How does a small protein hold on to a surface where aromatic and aliphatic side chains lie among charged ones? This site on a phosphoglucomutase from a bioreactor metagenome spans strands, helices and loops, and a binder must cover its greasy parts without stranding the charges away from water.

The target sequence, possibly one domain of the enzyme: MLAAEACIAYGERGMTLADALEEIYETYGYFSESVKSYTLEGKEGMEQIAGCMQKLRMAPPEAFAAILVDEYEDYLSGERTHRGGEKSALALPKNDTLRWLLADESWIVIRPSGTEPKLKLYIGARAKTKAELDATLRQLMQDVDARLKGYLA

The starting 93-residue minibinder: GLTIIVQVVDEDGRLRAALRDVRVSVDDRGRVRVEIDGKTLEAPAEIRSVPPGRPSRPFPQPLSDDIMVVVRIRRDPNGDPTVIVRIIVDDDD

This is the structural model for those sequences.
């Protein structure tokens, strides 16, 4: 399915694309995502990024913006850690990616770019209202960004 | 029936960014597969393994440097399943 299916649905009811999107959110919950890249330089930048990933792995956060982590996944080790310490194996191919699934269905993915000295941060959230969603995304971004800037320095 | 909702969004979660070759399919076992520009990923959960009444947990997975895919599966207690696929395009080049 493409964005075209959403356009077809809104066209049949005299709705704009924005109205059709809002109807989906009201039906299935509001969810949105935010992305930030941290671009460094050269081999020194690559080492700063590797150090950042190591620091996150050595002490993975148990909460972000006061929202508890339900699962922490390290795709390089292939291990999922549940809240409380229970571990299980990941079935996905190994790569240098860290993922946190939070108690409110928010999530955080942090990974280096393949060949550039760039670290990518993805944050997603879900809430019952747009206002709650926007606040959650802002709070999560603020928390994670501060941590990453500290580790990259 | 099965409903599949696909949304392509930008870095701020706003609906946009046309991807020319997006295909979402569900196999005989209820496994969701997403293909974008010849690259594929497979959601770890099958539709029939998702309990009725609660949505599945999100499955965010990078497909490429510029594309993140998040799959959610929801089953009504008495109704058909819905697969929601969010495709985040991170065009910063």
């Amino acid at each position: 399915m493409l964005a075209a299916e959403a356009c077809i649905a809104y066209g049949e009811r005299g709705m704009t694309l924005a109205d059709a999107l809002e109807e989906i959110y009201e039906t299935y919950g509001y969810f949105s995502e935010s992305v930030k890249s941290y671009t460094l330089e050269g081999k020194e930048g690559m080492e700063q990024i590797a150090g950042c990933m190591q620091k996150l792995r050595m002490a993975p956060p148990e909460a972000f913006a006061a929202i508890l982590v339900d699962e922490y996944e390290d795709y390089l080790s292939g291990e999922r850690t549940h809240r409380g310490g229970e571990k299980s194996a990941l079935a996905l191919p190994k790569n240098d990616t860290l993922r946190w699934l939070l108690a409110d269905e928010s999530w955080i993915v942090i990974r280096p770019s393949g060949t550039e000295p760039k670290l990518k941060l993805y944050i997603g959230a879900r809430a019952k209202t747009k206002a709650e969603l926007d606040a959650t995304l802002r709070q999560l971004m603020q928390d994670v960004d501060a941590r990453l800037k500290g580790y990259l320095a | 029936g099965l409903t599949i909702i696909v949304q392509v969004v930008d870095e701020d979660g706003r609906l946009r960014a046309a991807l020319r070759d997006v295909r979402v399919s569900v196999d005989d076992r209820g496994r969701v597969r997403v293909e974008i520009d010849g690259k594929t990923l497979e959601a770890p959960a099958e539709i029939r393994s998702v309990p009725p009444g609660r949505p599945s947990r999100p499955f965010p997975q990078p497909l490429s440097d510029d594309i993140m895919v998040v799959v959610r599966i929801r089953r009504d207690p008495n109704g058909d399943p819905t697969v929601i696929v969010r495709i985040i395009v991170d065009d910063d080049d």

All structures and changes in binding here are computed, not measured. Each candidate mutates the working design, the best binder so far.

The binder's V22, on strand 2, has no lasting contact with the target. How does V to F at position 22 fare against the starting design?

It is predicted to fare about equally. The ring finds no steady partner either, which probably explains the tie, and V22 stays.

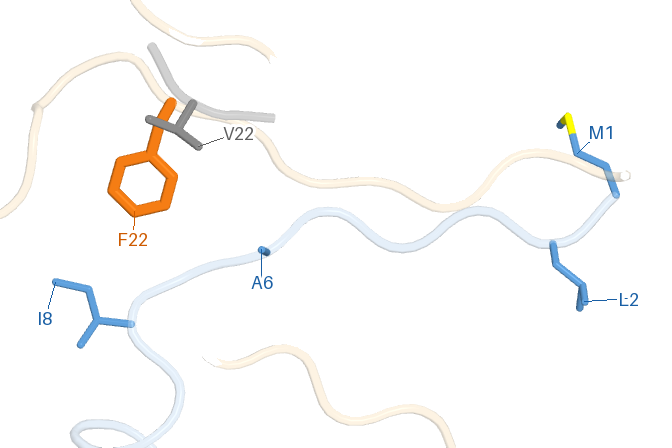
V to F at position 22, with the old side chain gray, the new one orange, and target M1, L2, A6 and I8 blue. Dashes in these pictures mark polar contacts in a single prediction; the description keeps to bonds found in a majority of the models.

On strand 7, the binder's R74 rests against target Y28, close to the like charge of target R126. Is R to E at position 74 an upgrade or a downgrade?

Neither; the prediction is a sideways move, and R74 stays. E74 keeps the Y28 contact and forms a salt bridge with R126, but binder D92 loses its bridge to target K118, perhaps cancelling the gain.

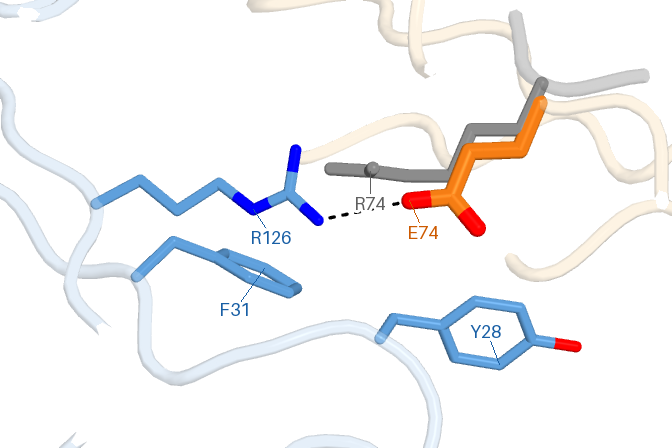
R to E at position 74, with target Y28, F31 and R126.

Is R to F at position 74, replacing that same arginine beside target Y28 and R126, deleterious to binding?

No, it is predicted to be advantageous, and it joins the working design. F74 lies against target Y28 and F31, although the D92 bridge is again lost. Since glutamate also removes the repulsion without benefit, the added aromatic packing is the likely cause.

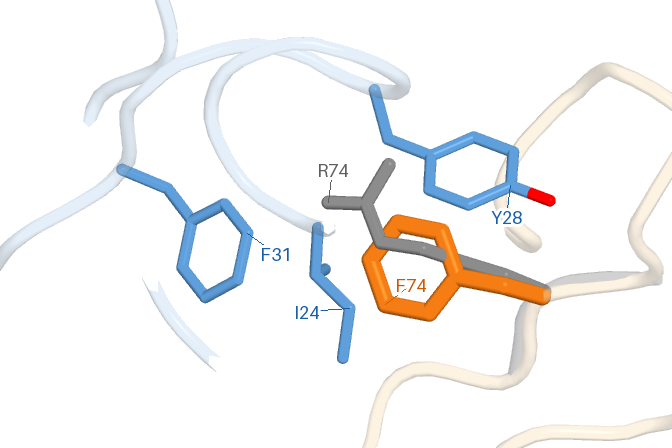
R to F at position 74, the old binder overlaid on the new pose, with target I24, Y28 and F31.

The binder's M68, on strand 7, nestles against target V109 and Y122. Does M to Y at position 68 affect binding?

It seems to: modelled binding weakens, so the mutation is dropped. Y68 keeps only Y122, the pose shifts, and binder P60 loses its backbone hydrogen bond to target R99. The polar hydroxyl may be hard to accommodate on this greasy patch.

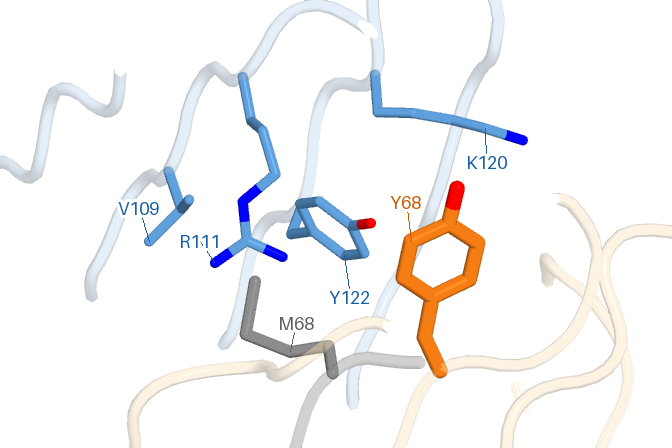
M to Y at position 68, with target V109, R111, K120 and Y122.

On strand 6, the binder's Q61 only grazes target L92. Should Q to M at position 61 be a priority when choosing binders to make?

There is no particular reason; predicted binding is unchanged, and the candidate is set aside. M61 reaches target Y75 and binder P62 meets target T97, apparently too little to matter here.

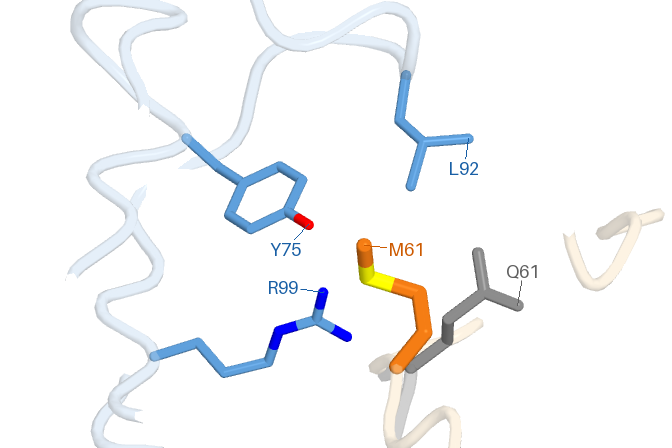
Q to M at position 61, with target Y75, L92 and R99.

The binder's I4, on strand 1, brushes target A6. What does I to F at position 4 do to recognition of the target?

Computed recognition looks essentially the same, so I4 stays. F4 holds no steady contact, suggesting a position at the fringe of the interface.

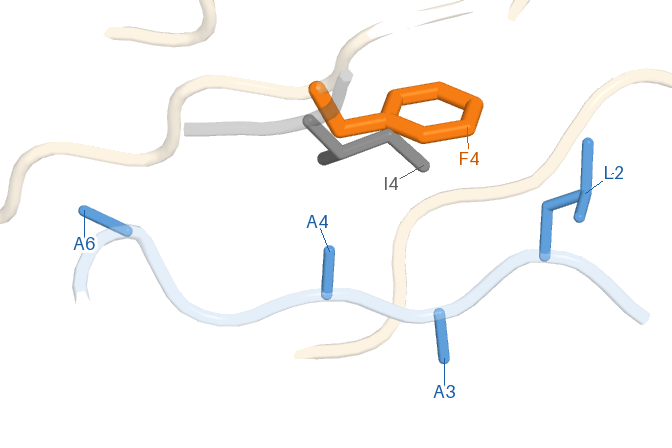
I to F at position 4, with target L2, A3, A4 and A6.

The binder's V24, on strand 2, has no stable target contact, and its I67, on strand 7, just reaches target R111. How does a candidate with V to Y at position 24 and I to W at position 67 fare?

It is predicted to fare worse and is discarded. Y24 finds no partner and W67 still only skims R111. The contacts do not explain the decline, and neither mutation can be singled out.

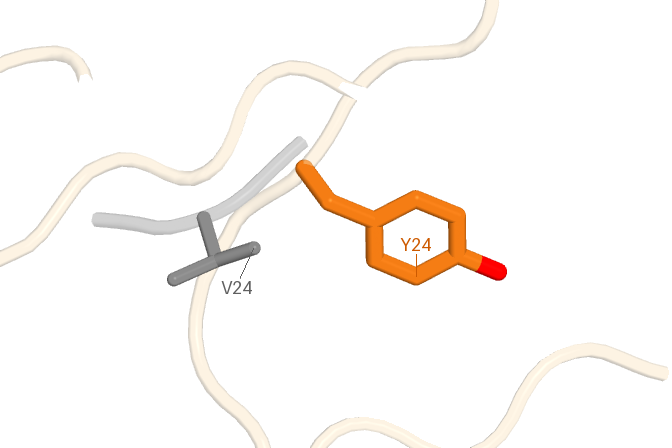
V to Y at position 24, with no target residue near enough to draw.

The binder's P55, on strand 5, leans on target R126, while its Q61 grazes target L92. Is P to S at position 55 with Q to M at position 61 an upgrade or a downgrade?

It is a predicted upgrade, and both are carried forward. S55 hydrogen-bonds to R126, M61 meets target Y75, and the pose shifts, with binder P62 against target T97 and V109. Because M61 alone is neutral, the serine probably matters, by itself or together with the methionine. Its hydroxyl can accept a hydrogen bond from arginine, as proline's ring cannot.

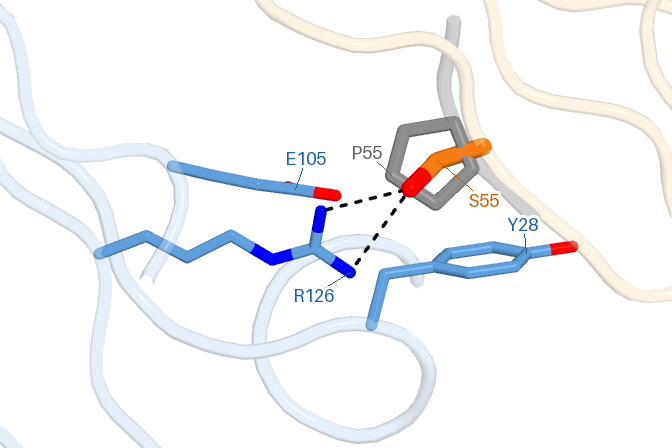
P to S at position 55, with target Y28, E105 and R126.

The binder's F74 now covers target I24, Y28 and F31, while its R86, on strand 8, touches target F31 and pairs with target E33. Is F to I at position 74 with R to G at position 86 deleterious?

Yes, it is predicted to be deleterious, and neither is kept. I74 retains only Y28, G86 has no steady contact, and the pose moves. Reduced packing, the missing salt bridge and glycine's flexibility in a strand could each contribute.

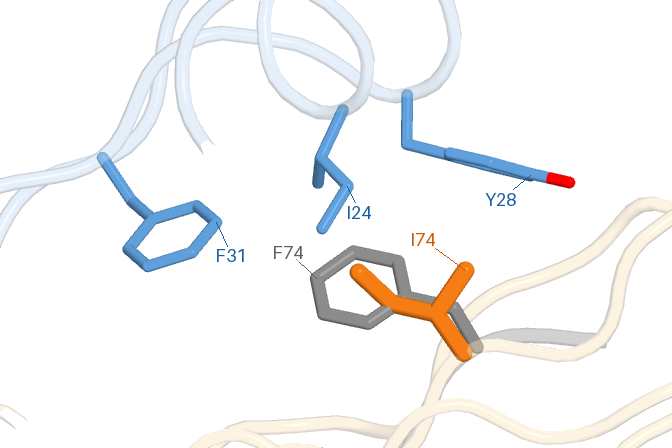
F to I at position 74, with target I24, Y28 and F31.

The binder's P60, on strand 6, sits against target R99, W107 and V109, its backbone hydrogen-bonded to R99. Does P to M at position 60 affect binding?

It doesn't appear to in the prediction, and P60 stays. Methionine gives up V109 but preserves the rest, so the backbone bond may matter more than the proline ring.

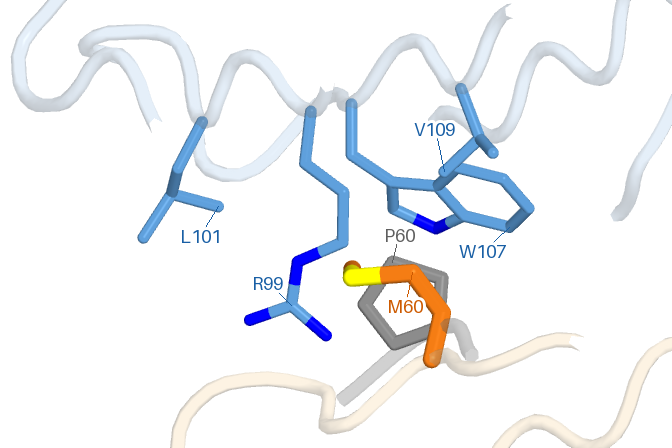
P to M at position 60, with target R99, L101, W107 and V109.

The binder's loop residue P58 touches target E105 and W107, and its P62, on strand 6, touches target T97, V109 and R111. Should P to K at position 58 with P to Y at position 62 be prioritized?

No, deprioritize it; predicted binding falls sharply, and both prolines stay. K58 forms a salt bridge with E105 but approaches the positive target R126, while Y62 lies against target R111 and Y122. The pose shifts and binder P60 loses its hold on target R99 and W107. That disruption plausibly explains the fall, though either mutation could be responsible.

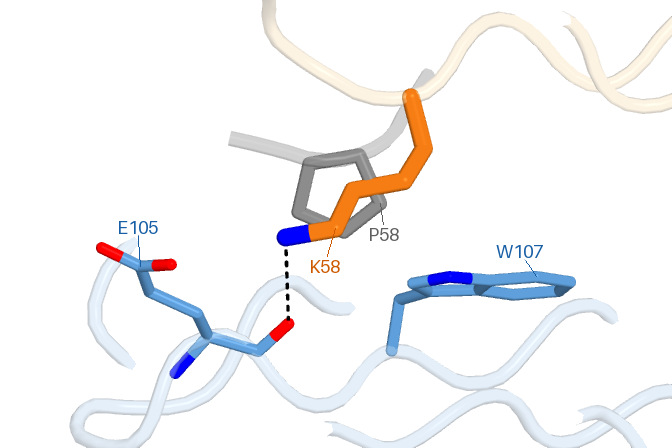
P to K at position 58, with target E105 and W107.

On strand 8, the binder's I84 contacts target I24 and F31. How does I to V at position 84 influence recognition?

Modelled recognition looks essentially the same, and I84 remains. The shorter valine loses I24 but keeps F31, which seems to suffice.

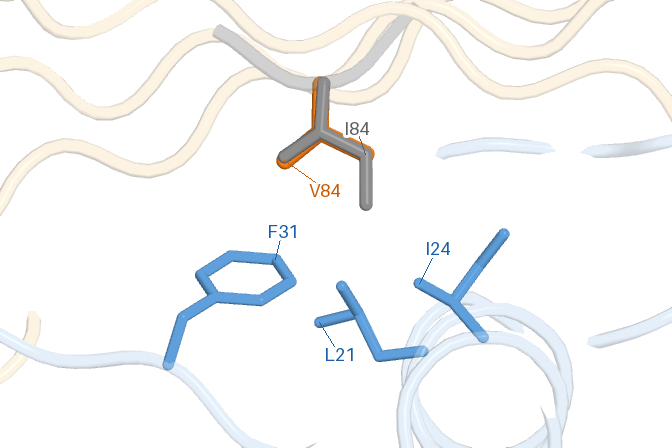
I to V at position 84, with target L21, I24 and F31.

The binder's loop residue D66 forms a salt bridge with target K120. How does D to Y at position 66 compare with the working design?

It fares about equally in the prediction and is not adopted. Y66 only brushes target R111 and T115, so the bridge looks dispensable, perhaps because water competes for both charges.

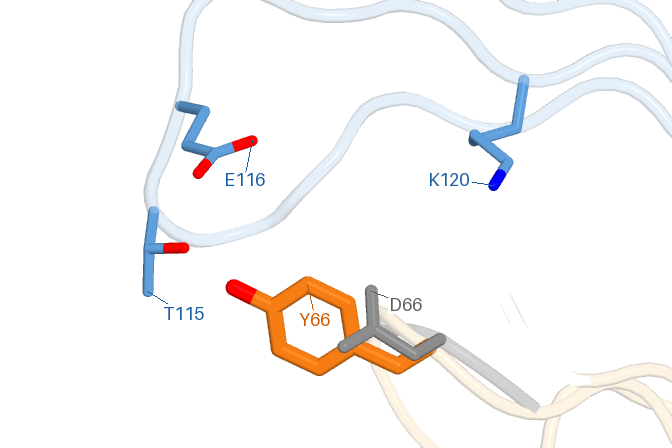
D to Y at position 66, with target T115, E116 and K120.

The binder's R72, on strand 7, lies along target F31, and its I84 touches target I24 and F31. Is R to E at position 72 with I to V at position 84 an upgrade or a downgrade?

It is a predicted downgrade, and both are left behind. E72 trades F31 for a salt bridge with target R126, V84 loses I24, and binder D90 and D92 lose hydrogen bonds. With V84 neutral alone, suspicion falls on E72 or the combination; the new bridge may not repay the lost packing.

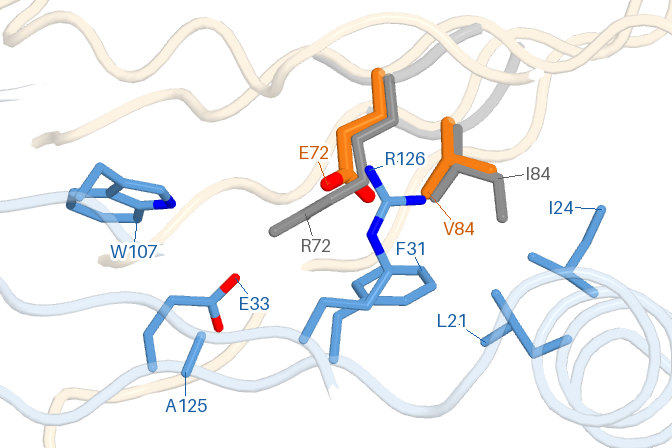
R to E at position 72 and I to V at position 84, with target residues including I24, F31, E33 and R126.

On strand 7, the binder's V70 presses against target W107. Is V to Q at position 70 deleterious?

Yes, it is computed to be deleterious, so V70 stays. Q70 still touches W107, but binder R72 leaves target F31 to pair with target E105, near the like charge of target R126. A longer, polar side chain probably suits this spot less well and unsettles its neighbour.

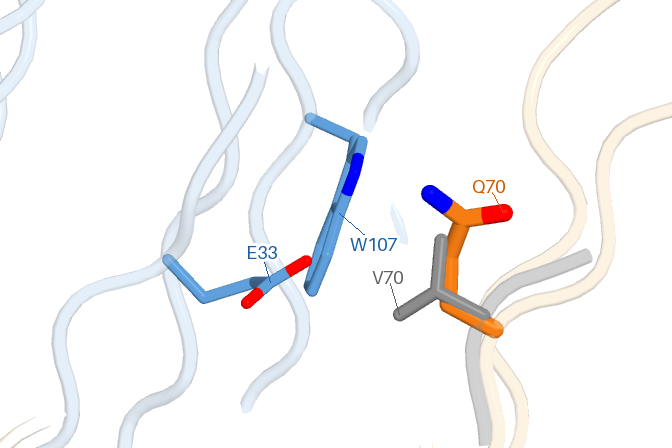
V to Q at position 70, with target E33 and W107.

The binder's V22 still lacks a steady partner. Does V to R at position 22 affect binding?

The prediction suggests not, and the working design stands. R22 merely skims target Y10; like phenylalanine here, it seems too peripheral to count.

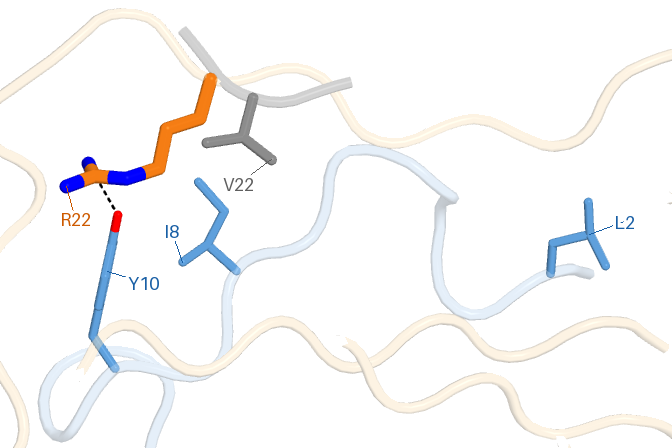
V to R at position 22, with target L2, I8 and Y10.

The binder's A18 sits in a loop without lasting target contact. Does A to L at position 18 deserve priority?

Not particularly; expected binding is unchanged, and A18 stays. Leucine also fails to engage the target, so its extra hydrophobic surface presumably goes unused.

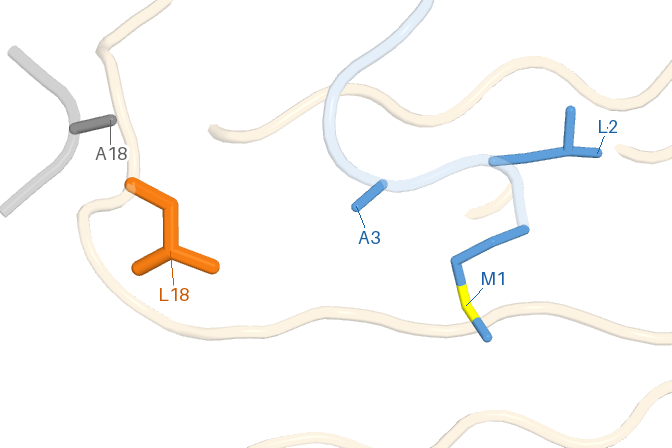
A to L at position 18, with target M1, L2 and A3.

The binder's M68 still rests on target V109 and Y122. What is the effect of M to F at position 68 on recognition?

Predicted recognition improves, and the mutation is kept. F68 holds both contacts and adds target W107. Elsewhere, binder E11 and R72 gain salt bridges to target K120 and E33 respectively, while binder D66 loses its own. A ring evidently fits, which points to the hydroxyl as tyrosine's problem, although that comparison involves an earlier working design.

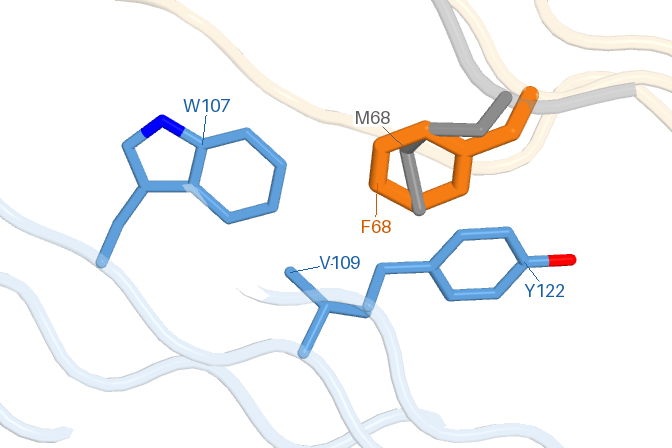
M to F at position 68, with target W107, V109 and Y122.

The best design overall combines P to S at position 55, Q to M at position 61, M to F at position 68 and R to F at position 74. It is predicted to bind far better than the start, with a confidently modelled interface.

Its sequence: GLTIIVQVVDEDGRLRAALRDVRVSVDDRGRVRVEIDGKTLEAPAEIRSVPPGRSSRPFPMPLSDDIFVVVRIFRDPNGDPTVIVRIIVDDDD

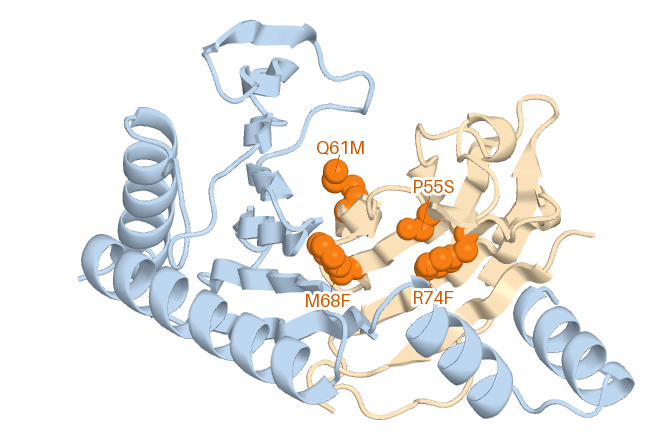
The final complex, with the target pale blue, the binder pale orange, and side chains that differ from the start as orange spheres.

What, then, does this target want? The predictions favor a largely nonpolar face on binder strand 7: phenylalanine at 68 against target W107, V109 and Y122, valine at 70 against W107, and phenylalanine at 74 against target I24, Y28 and F31. They also favor serine at 55 to hydrogen-bond with target R126, accompanied by methionine at 61. The prolines at 58 and 62 are best retained, as is the backbone bond from position 60 to target R99, which either proline or methionine supplies. Around this core, binder R72 and R86 pair with target E33, binder D65 with target R111, and binder E11, D90 and D92 with target K118 or K120.

The predictions argue against tyrosine at 68 and glutamine at 70, and against the paired changes at 24 and 67, 74 and 86, 72 and 84, and especially 58 and 62. They show no gain from a new salt bridge to target R126, or from larger side chains at peripheral positions 4, 18 and 22.